# Editing a minibinder against a TipAS domain protein

The target is a TipAS antibiotic-recognition domain-containing protein from Amycolatopsis.

Target sequence: MTEAWERARRRRQLTHAVLDGLVDQRNPVLTHAQCASIEAEFGDLDSFLGEVQAYWYRAFDARLDQLLAEDDPELGARVDALWQALSREQPAARRLLDAYADRPTLRAGQEHHRQRLLTATGADQEFFRKQRAMT

Starting binder sequence: FFGVSYEELRKMSKSELLEVARKYVGKIPKEAQGEIWYEVIGNPDSTKEDLITALDIIYEVLSPEDQEKAAKEVKEAAS

Here is the predicted structure of the unmutated complex.
């Protein structure tokens, strides 16, 4: 096993453990133990939150790819429904990201993902003209 | 993940985890297959936790159709 693989494994395991601990909390509050583990493995809270955000968007994008392949004329409404469905499936991740949504690191990721979503729904298929629906 | 928690994945044996990983690693993009094969599937020192991590990564990049099939197999094996 390489050091890079072992570090990636530890980061994924910690992320899942933290999110599992938050699943029943409507207002996500990280314990001192969780904060200590995050600092040890990620260096700081922003690095950890960035990883949770990346995980969220990868899950969303995978589902979006399936939706785009179906060539549905009501794409905008289905994209919104997809976001809501993922929020119900992964509520701890969504709540945590919402609680920290105004941090600069997460805002940058939100902007980047918004641009990708606009491109994927408006530019990738000539029959989808939904630029304003992305707002 | 897989529609089951990491705790439920840990109920599977190492050989069951390896069987699922071997079945699905060929269905992800080719550029992603080599690392998983080198670090985990083909590595005799890999642990159950390494296999769970590999399955997490494989699932993430599978097509939605293959994700559904893999989740069903994991849920059945973990029951």
């Amino acid at each position: 096993m390489t050091e890079a693989w072992e570090r990636a494994r530890r980061r994924r395991q910690l992320t899942h453990a933290v999110l599992d601990g938050l699943v029943d909390q409507r207002n996500p509050v990280l314990t001192h133990a969780q904060c200590a583990s995050i600092e040890a493995e990620f260096g700081d809270l922003d690095s950890f939150l960035g990883e949770v955000q990346a995980y969220w968007y990868r899950a969303f994008d995978a589902r979006l790819d399936q939706l785009l392949a179906e060539d549905d004329p009501e794409l905008g409404a289905r994209v919104d429904a997809l976001w809501q469905a993922l929020s119900r499936e992964q509520p701890a991740a969504r709540r945590l990201l919402d609680a920290y949504a105004d941090r600069p690191t997460l805002r940058a990721g939100q902007e980047h993902h918004r641009q990708r979503l606009l491109t994927a729904t408006g530019a990738d298929q000539e029959f989808f003209r939904k630029q304003r629906a992305m707002t | 993940f897989f529609g089951v928690s990491y705790e439920e994945l840990r109920k599977m044996s190492k050989s069951e985890l390896l069987e699922v990983a071997r079945k699905y690693v060929g269905k992800i993009p080719k550029e992603a297959q080599g690392e998983i094969w080198y670090e985990v599937i083909g590595n005799p020192d890999s642990t159950k936790e390494d296999l769970i991590t590999a399955l997490d990564i494989i699932y993430e990049v599978l097509s939605p159709e293959d994700q559904e099939k893999a989740a069903k197999e994991v849920k059945e094996a973990a029951s």

Nothing here has been measured in the laboratory: all structures and effects on binding are computed predictions.

## Helix 3 and the loop before it

With aspartate in place of the binder's Glu31, the complex is predicted to form far less readily. Neither side chain makes steady contact with the target from this loop. Elsewhere, binder Asp50 loses its hydrogen bond to target Trp5, but the contacts do not explain how the edit leads to this.

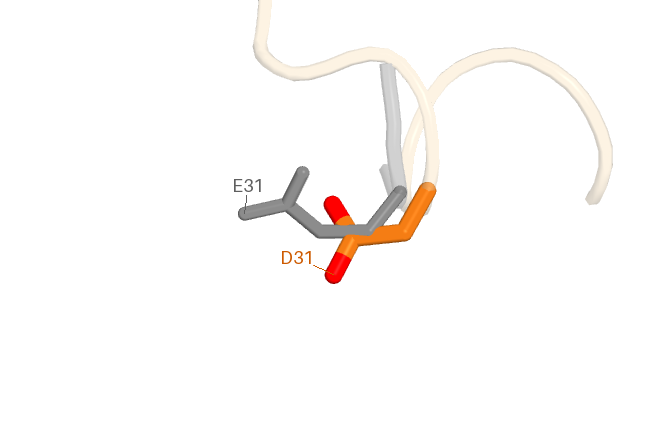
Aspartate in place of Glu31, with the old binder overlaid on the new pose; old side chains are gray, new ones orange and target residues blue, though none is near enough to appear here. These views use one predicted model apiece and draw its polar contacts as dashes; a bond that most other predictions lack is treated as absent in the text.

Valine in place of Trp37, compared with the starting binder, is predicted to enhance affinity. Neither residue steadily touches the target, but binder Ile36 now packs against target Trp5 and binder Val40 against target Met1, while binder Glu39 lets go of target Thr2. Removing the bulky ring may let helix 3 settle differently. Val37 is carried forward.

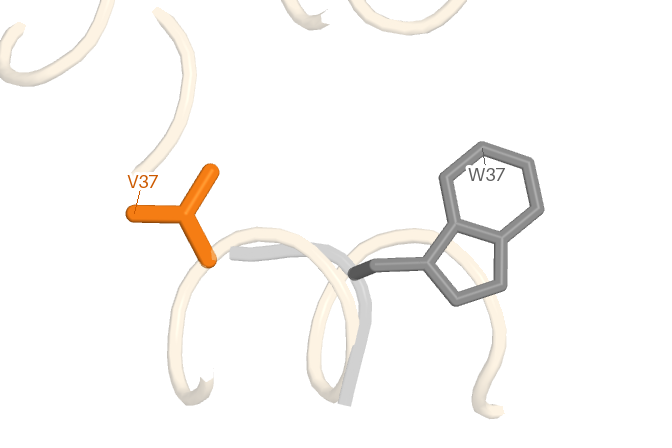
Valine in place of Trp37, with the old binder overlaid on the new pose and no target residue in range.

## Around the target's arginines

The model says serine in place of Glu60 greatly weakens the interface. On binder helix 4, the glutamate forms salt bridges with target Arg12 and Arg58. Serine is short and neutral, and this design has no reliable pose, plausibly because those positive charges lose a partner.

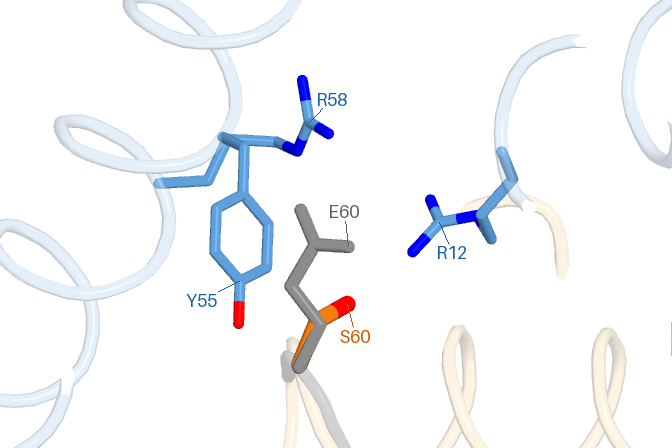
Serine in place of Glu60, overlaid on the earlier pose beside target Arg12, Tyr55 and Arg58.

According to the prediction, aspartate in place of Gln67 makes the binder worse at holding the target. The glutamine, on helix 5, has no steady contact at this stage, whereas aspartate forms a salt bridge with target Arg63. That leaves the loss unexplained, and shows that a new charge pair does not guarantee a better design.

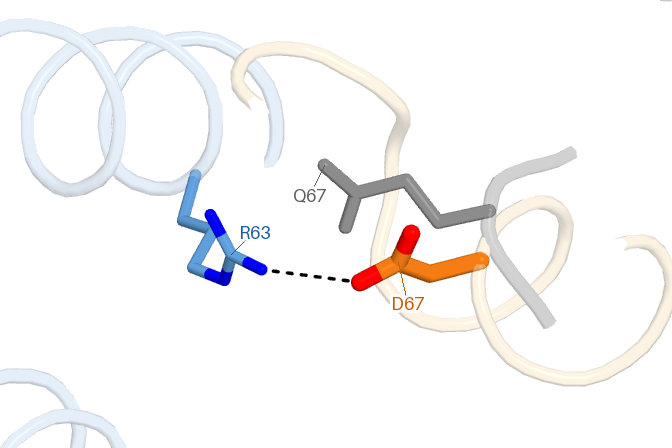
Aspartate in place of Gln67, with target Arg63.

With leucine in place of Glu60, the modelled complex forms much less readily. Leucine rests against target Tyr55 and Ala59, but both salt bridges go, the pose shifts, and binder Phe1 and Asp56 stop packing against target Tyr55 and Arg12, respectively. Hydrophobic contact seems a poor substitute for negative charge here.

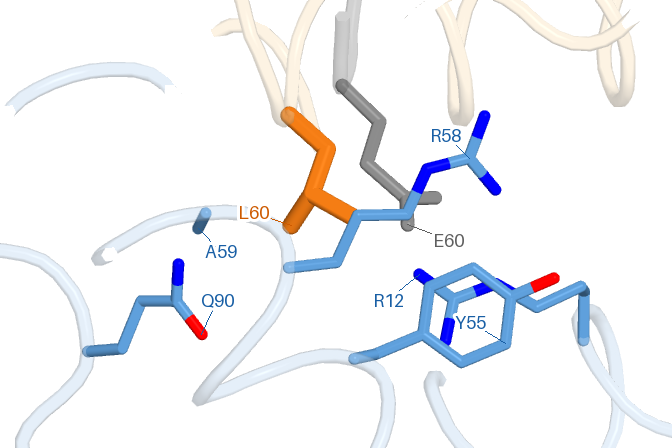
Leucine in place of Glu60, with target Arg12, Tyr55, Arg58 and Ala59.

The next design combines alanine in place of Ile36, methionine in place of Ile57 and aspartate in place of Glu60. Compared with the best design so far, it is predicted to enhance affinity. Ala36 keeps the contact with target Trp5, and Met57 those with target Trp5 and Arg12. Asp60 retains the salt bridge to target Arg12, loses the one to Arg58 and lies against Tyr55.

Elsewhere, the backbone of binder Phe2 gains a hydrogen bond to target Gln90, and binder Ala54 and Pro64 reach target Trp5 and Arg63, respectively. No single edit can take the credit, and all three are carried forward.

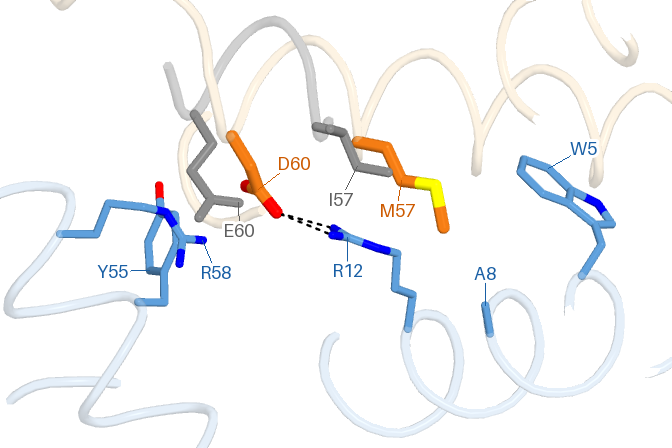
Aspartate in place of Glu60 and methionine in place of Ile57, with target Trp5, Arg12, Tyr55 and Arg58.

## The N-terminal loop and the region around helix 5

The model says leucine in place of Phe2, arginine in place of Pro64 and valine in place of Glu65 together weaken the interface severely. Beforehand, Phe2 nestles among target Thr15, Leu19, Tyr55 and Gln90, Pro64 sits against target Ala62, Arg63 and Gln66, and Glu65 grazes that same glutamine. Afterwards, no dependable pose emerges. Losing an aromatic ring or adding positive charge near target Arg63 could be responsible, but this design cannot separate the edits.

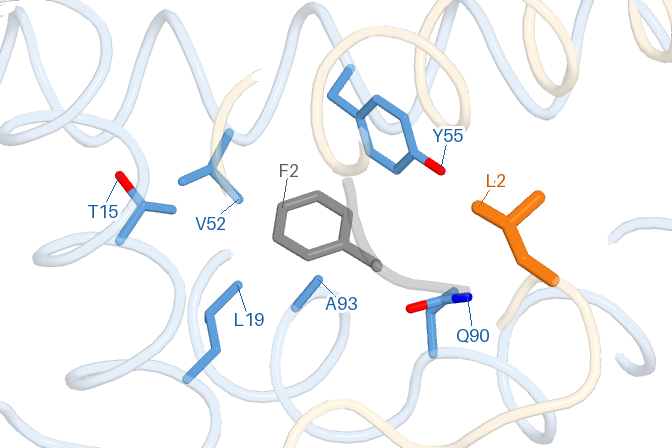
Leucine in place of Phe2, overlaid on the earlier pose among target Thr15, Leu19, Tyr55 and Gln90.

According to the prediction, leucine in place of Gln67 makes the binder far worse at holding the target. In the best design so far, Gln67 now hydrogen-bonds to target Arg63, which the nonpolar leucine only brushes. The N-terminal loop also rearranges, with the backbone hydrogen bond to target Gln90 passing from binder Phe2 to Phe1. Taken with the aspartate result, this suggests that a neutral, polar side chain suits position 67.

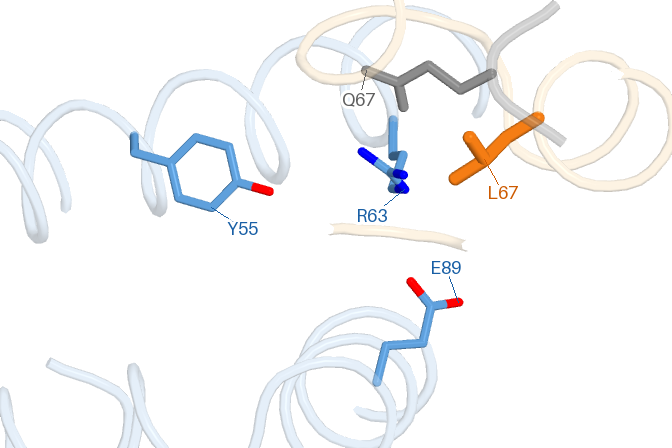
Leucine in place of Gln67, with target Tyr55, Arg63 and Glu89.

With tryptophan in place of Tyr59, the complex is expected to form about as readily as before. The tyrosine, on binder helix 4, has no steady target contact, and the larger ring only skims target Tyr55, probably burying little extra surface. Binder Phe2 loses its backbone hydrogen bond to target Gln90 at no evident cost. The edit is not kept.

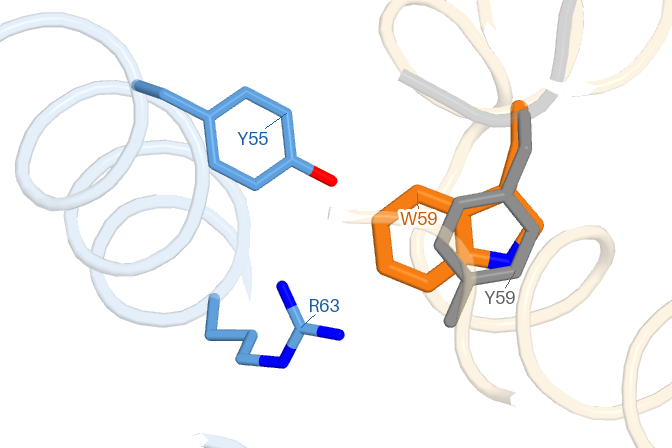
Tryptophan in place of Tyr59, with target Tyr55 and Arg63.

Valine in place of Phe2, compared with the best design so far, is predicted to reduce affinity sharply. Where the ring spans target Thr15, Leu19, Tyr55 and Gln90, valine scarcely reaches Gln90. Binder Pro64 and Gln67 also lose their hold on target Arg63. Both side chains are hydrophobic, so the patch probably needs the size and flat shape of phenylalanine as well.

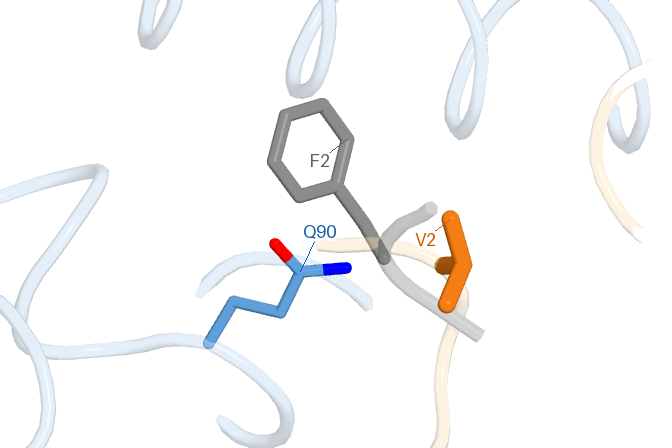
Valine in place of Phe2, with the old binder overlaid on the new pose near target Gln90.

## Helix 4 against the target's Trp5

The model says isoleucine in place of Met57, a return to the starting residue, strengthens the interface. Both pack against target Trp5 and Arg12, and binder Phe2 again loses its backbone hydrogen bond, so the contacts do not explain the gain. The branched, less flexible isoleucine may give up less freedom on binding. Ile57 is carried forward, and the result suggests that the earlier triple edit owes its gain to Ala36, Asp60 or both.

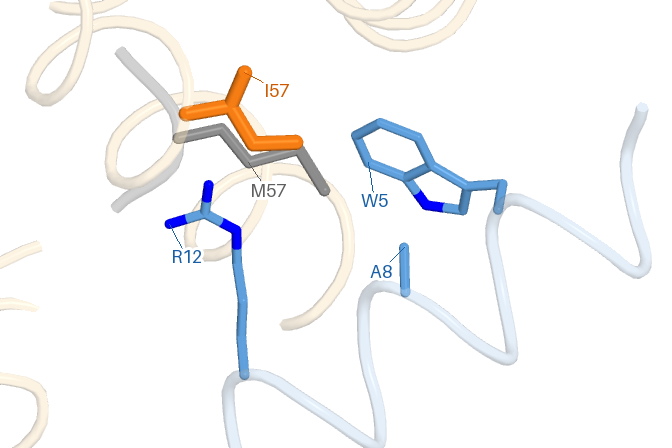
Isoleucine in place of Met57, with target Trp5, Ala8 and Arg12.

According to the prediction, threonine in place of Asp50 leaves the binder much less able to hold the target. The aspartate accepts a hydrogen bond from target Trp5 and forms a salt bridge with target Arg9. With threonine, the binder cannot be placed with confidence. A hydroxyl can hydrogen-bond but carries no charge, so it probably cannot fill both roles.

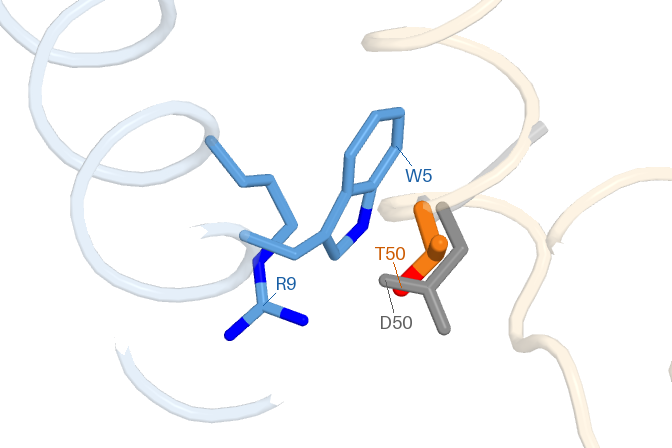
Threonine in place of Asp50, overlaid on the earlier pose beside target Trp5 and Arg9.

With serine in place of Thr53, the complex is predicted to form far less readily. The threonine fits against target Trp5 and Arg9, one helical turn from binder Asp50, and the serine design finds no convincing pose. Serine keeps the hydroxyl but lacks the methyl group, which suggests that this small piece of packing matters greatly.

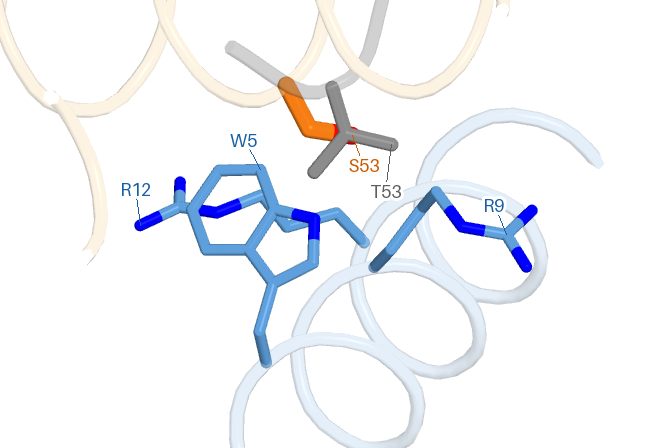
Serine in place of Thr53, with target Trp5, Arg9 and Arg12.

## Contacts from helices 5, 3 and 1

Lysine in place of Pro64, compared with the best design so far, is predicted to reduce affinity greatly. Proline lies against target Ala62 and Gln66. Lysine gains a salt bridge with target Glu89 but brings its positive charge close to target Arg63, while binder Phe2 loses its packing with target Tyr55, Trp56 and Gln90. Repulsion and lost packing seem to outweigh the new bridge.

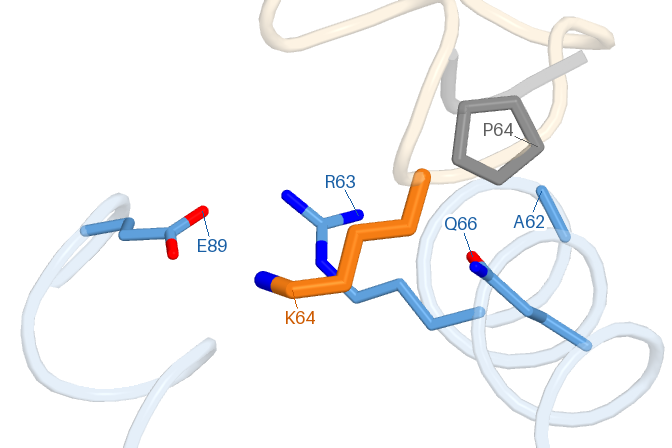
Lysine in place of Pro64, with target Ala62, Arg63, Gln66 and Glu89.

The model says leucine in place of Ala36 weakens the interface. Both residues touch target Trp5 from helix 3. Elsewhere, binder Asp60 gains contact with target Tyr55 and binder Phe2 loses it with target Ala93. These changes offer no clear cause, though extra bulk may fit less well beside the tryptophan.

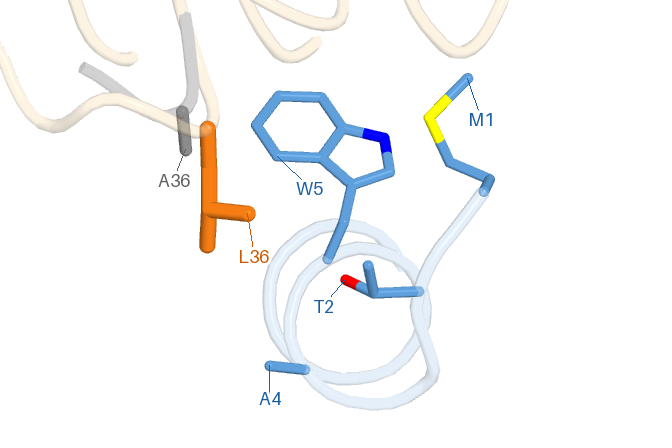
Leucine in place of Ala36, with target Met1, Thr2, Ala4 and Trp5.

According to the prediction, aspartate in place of Ala36 loosens the binder's hold on the target. Contact with target Trp5 persists, while binder Phe2 parts from target Trp56. Stripping water from a carboxylate beside an aromatic ring may be costly, and the two edits to Ala36 together point to a small, nonpolar side chain.

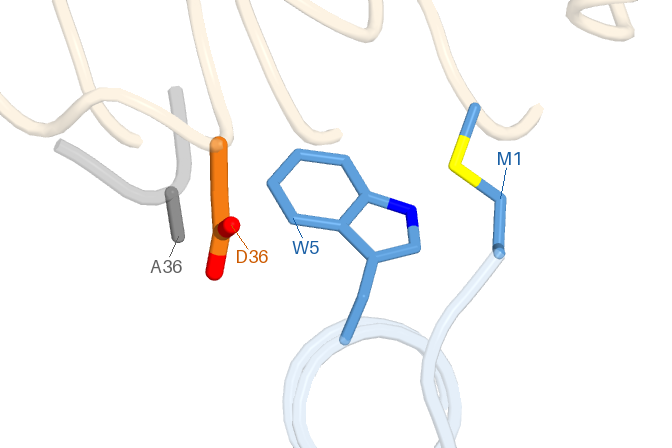
Aspartate in place of Ala36, with target Met1 and Trp5.

With lysine in place of Tyr6, the computed complex forms far less readily. The tyrosine on binder helix 1 leans on target Gln13 and His16, and the lysine design has no trustworthy pose. A flexible, positive chain probably replaces that broad ring poorly, especially near an arginine-rich target helix.

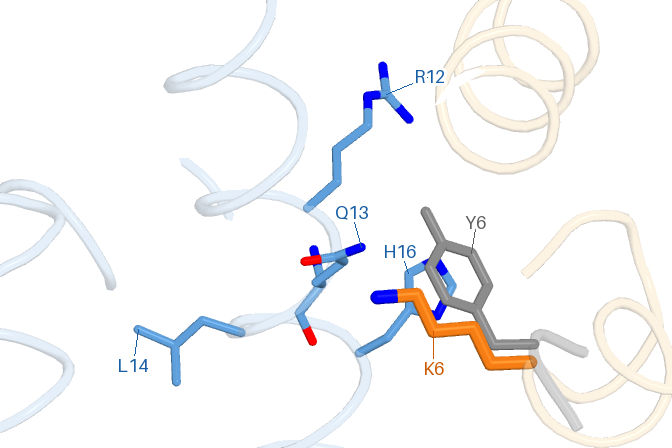
Lysine in place of Tyr6, overlaid on the earlier pose beside target Arg12, Gln13 and His16.

## The whole interface

The best design overall has alanine in place of Ile36, valine in place of Trp37 and aspartate in place of Glu60. It is predicted to bind far better than the starting binder.

Final sequence: FFGVSYEELRKMSKSELLEVARKYVGKIPKEAQGEAVYEVIGNPDSTKEDLITALDIIYDVLSPEDQEKAAKEVKEAAS

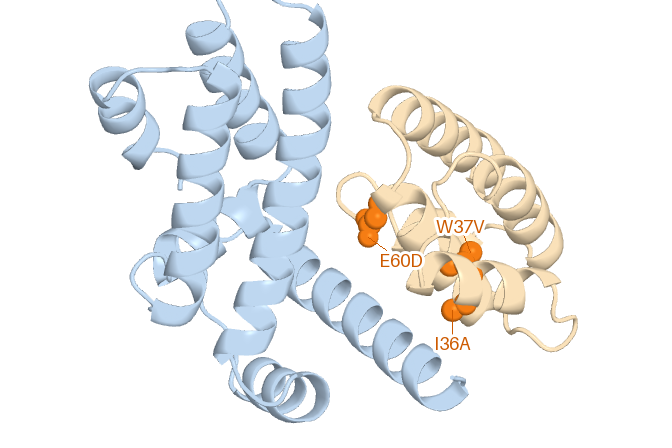
The final complex, with the target pale blue, the binder pale orange and side chains that differ from the start as orange spheres.

The predictions favor a binder whose helix 4 meets the target's arginines with acidic side chains. In the final design, Asp50 pairs with target Arg9, Asp56 with target Arg12, and Asp60 with target Arg12 and Arg58. Around target Trp5, they favor close packing from a small Ala36 and branched Thr53 and Ile57, with valine preferred to tryptophan at nearby binder position 37.

They also favor aromatic rings at binder positions 2 and 6, the first against target Tyr55, Trp56, Gln90 and Ala93, the second against target Gln13 and His16. On helix 5, compact Pro64 and neutral, polar Gln67 suit the surface around target Arg63. The edits to avoid are those that remove the charge at binder positions 50 or 60, trim Phe2 or Thr53, enlarge Ala36, or put positive charge at positions 6 or 64. Even Glu31, which has no steady target contact, is predicted to tolerate shortening poorly.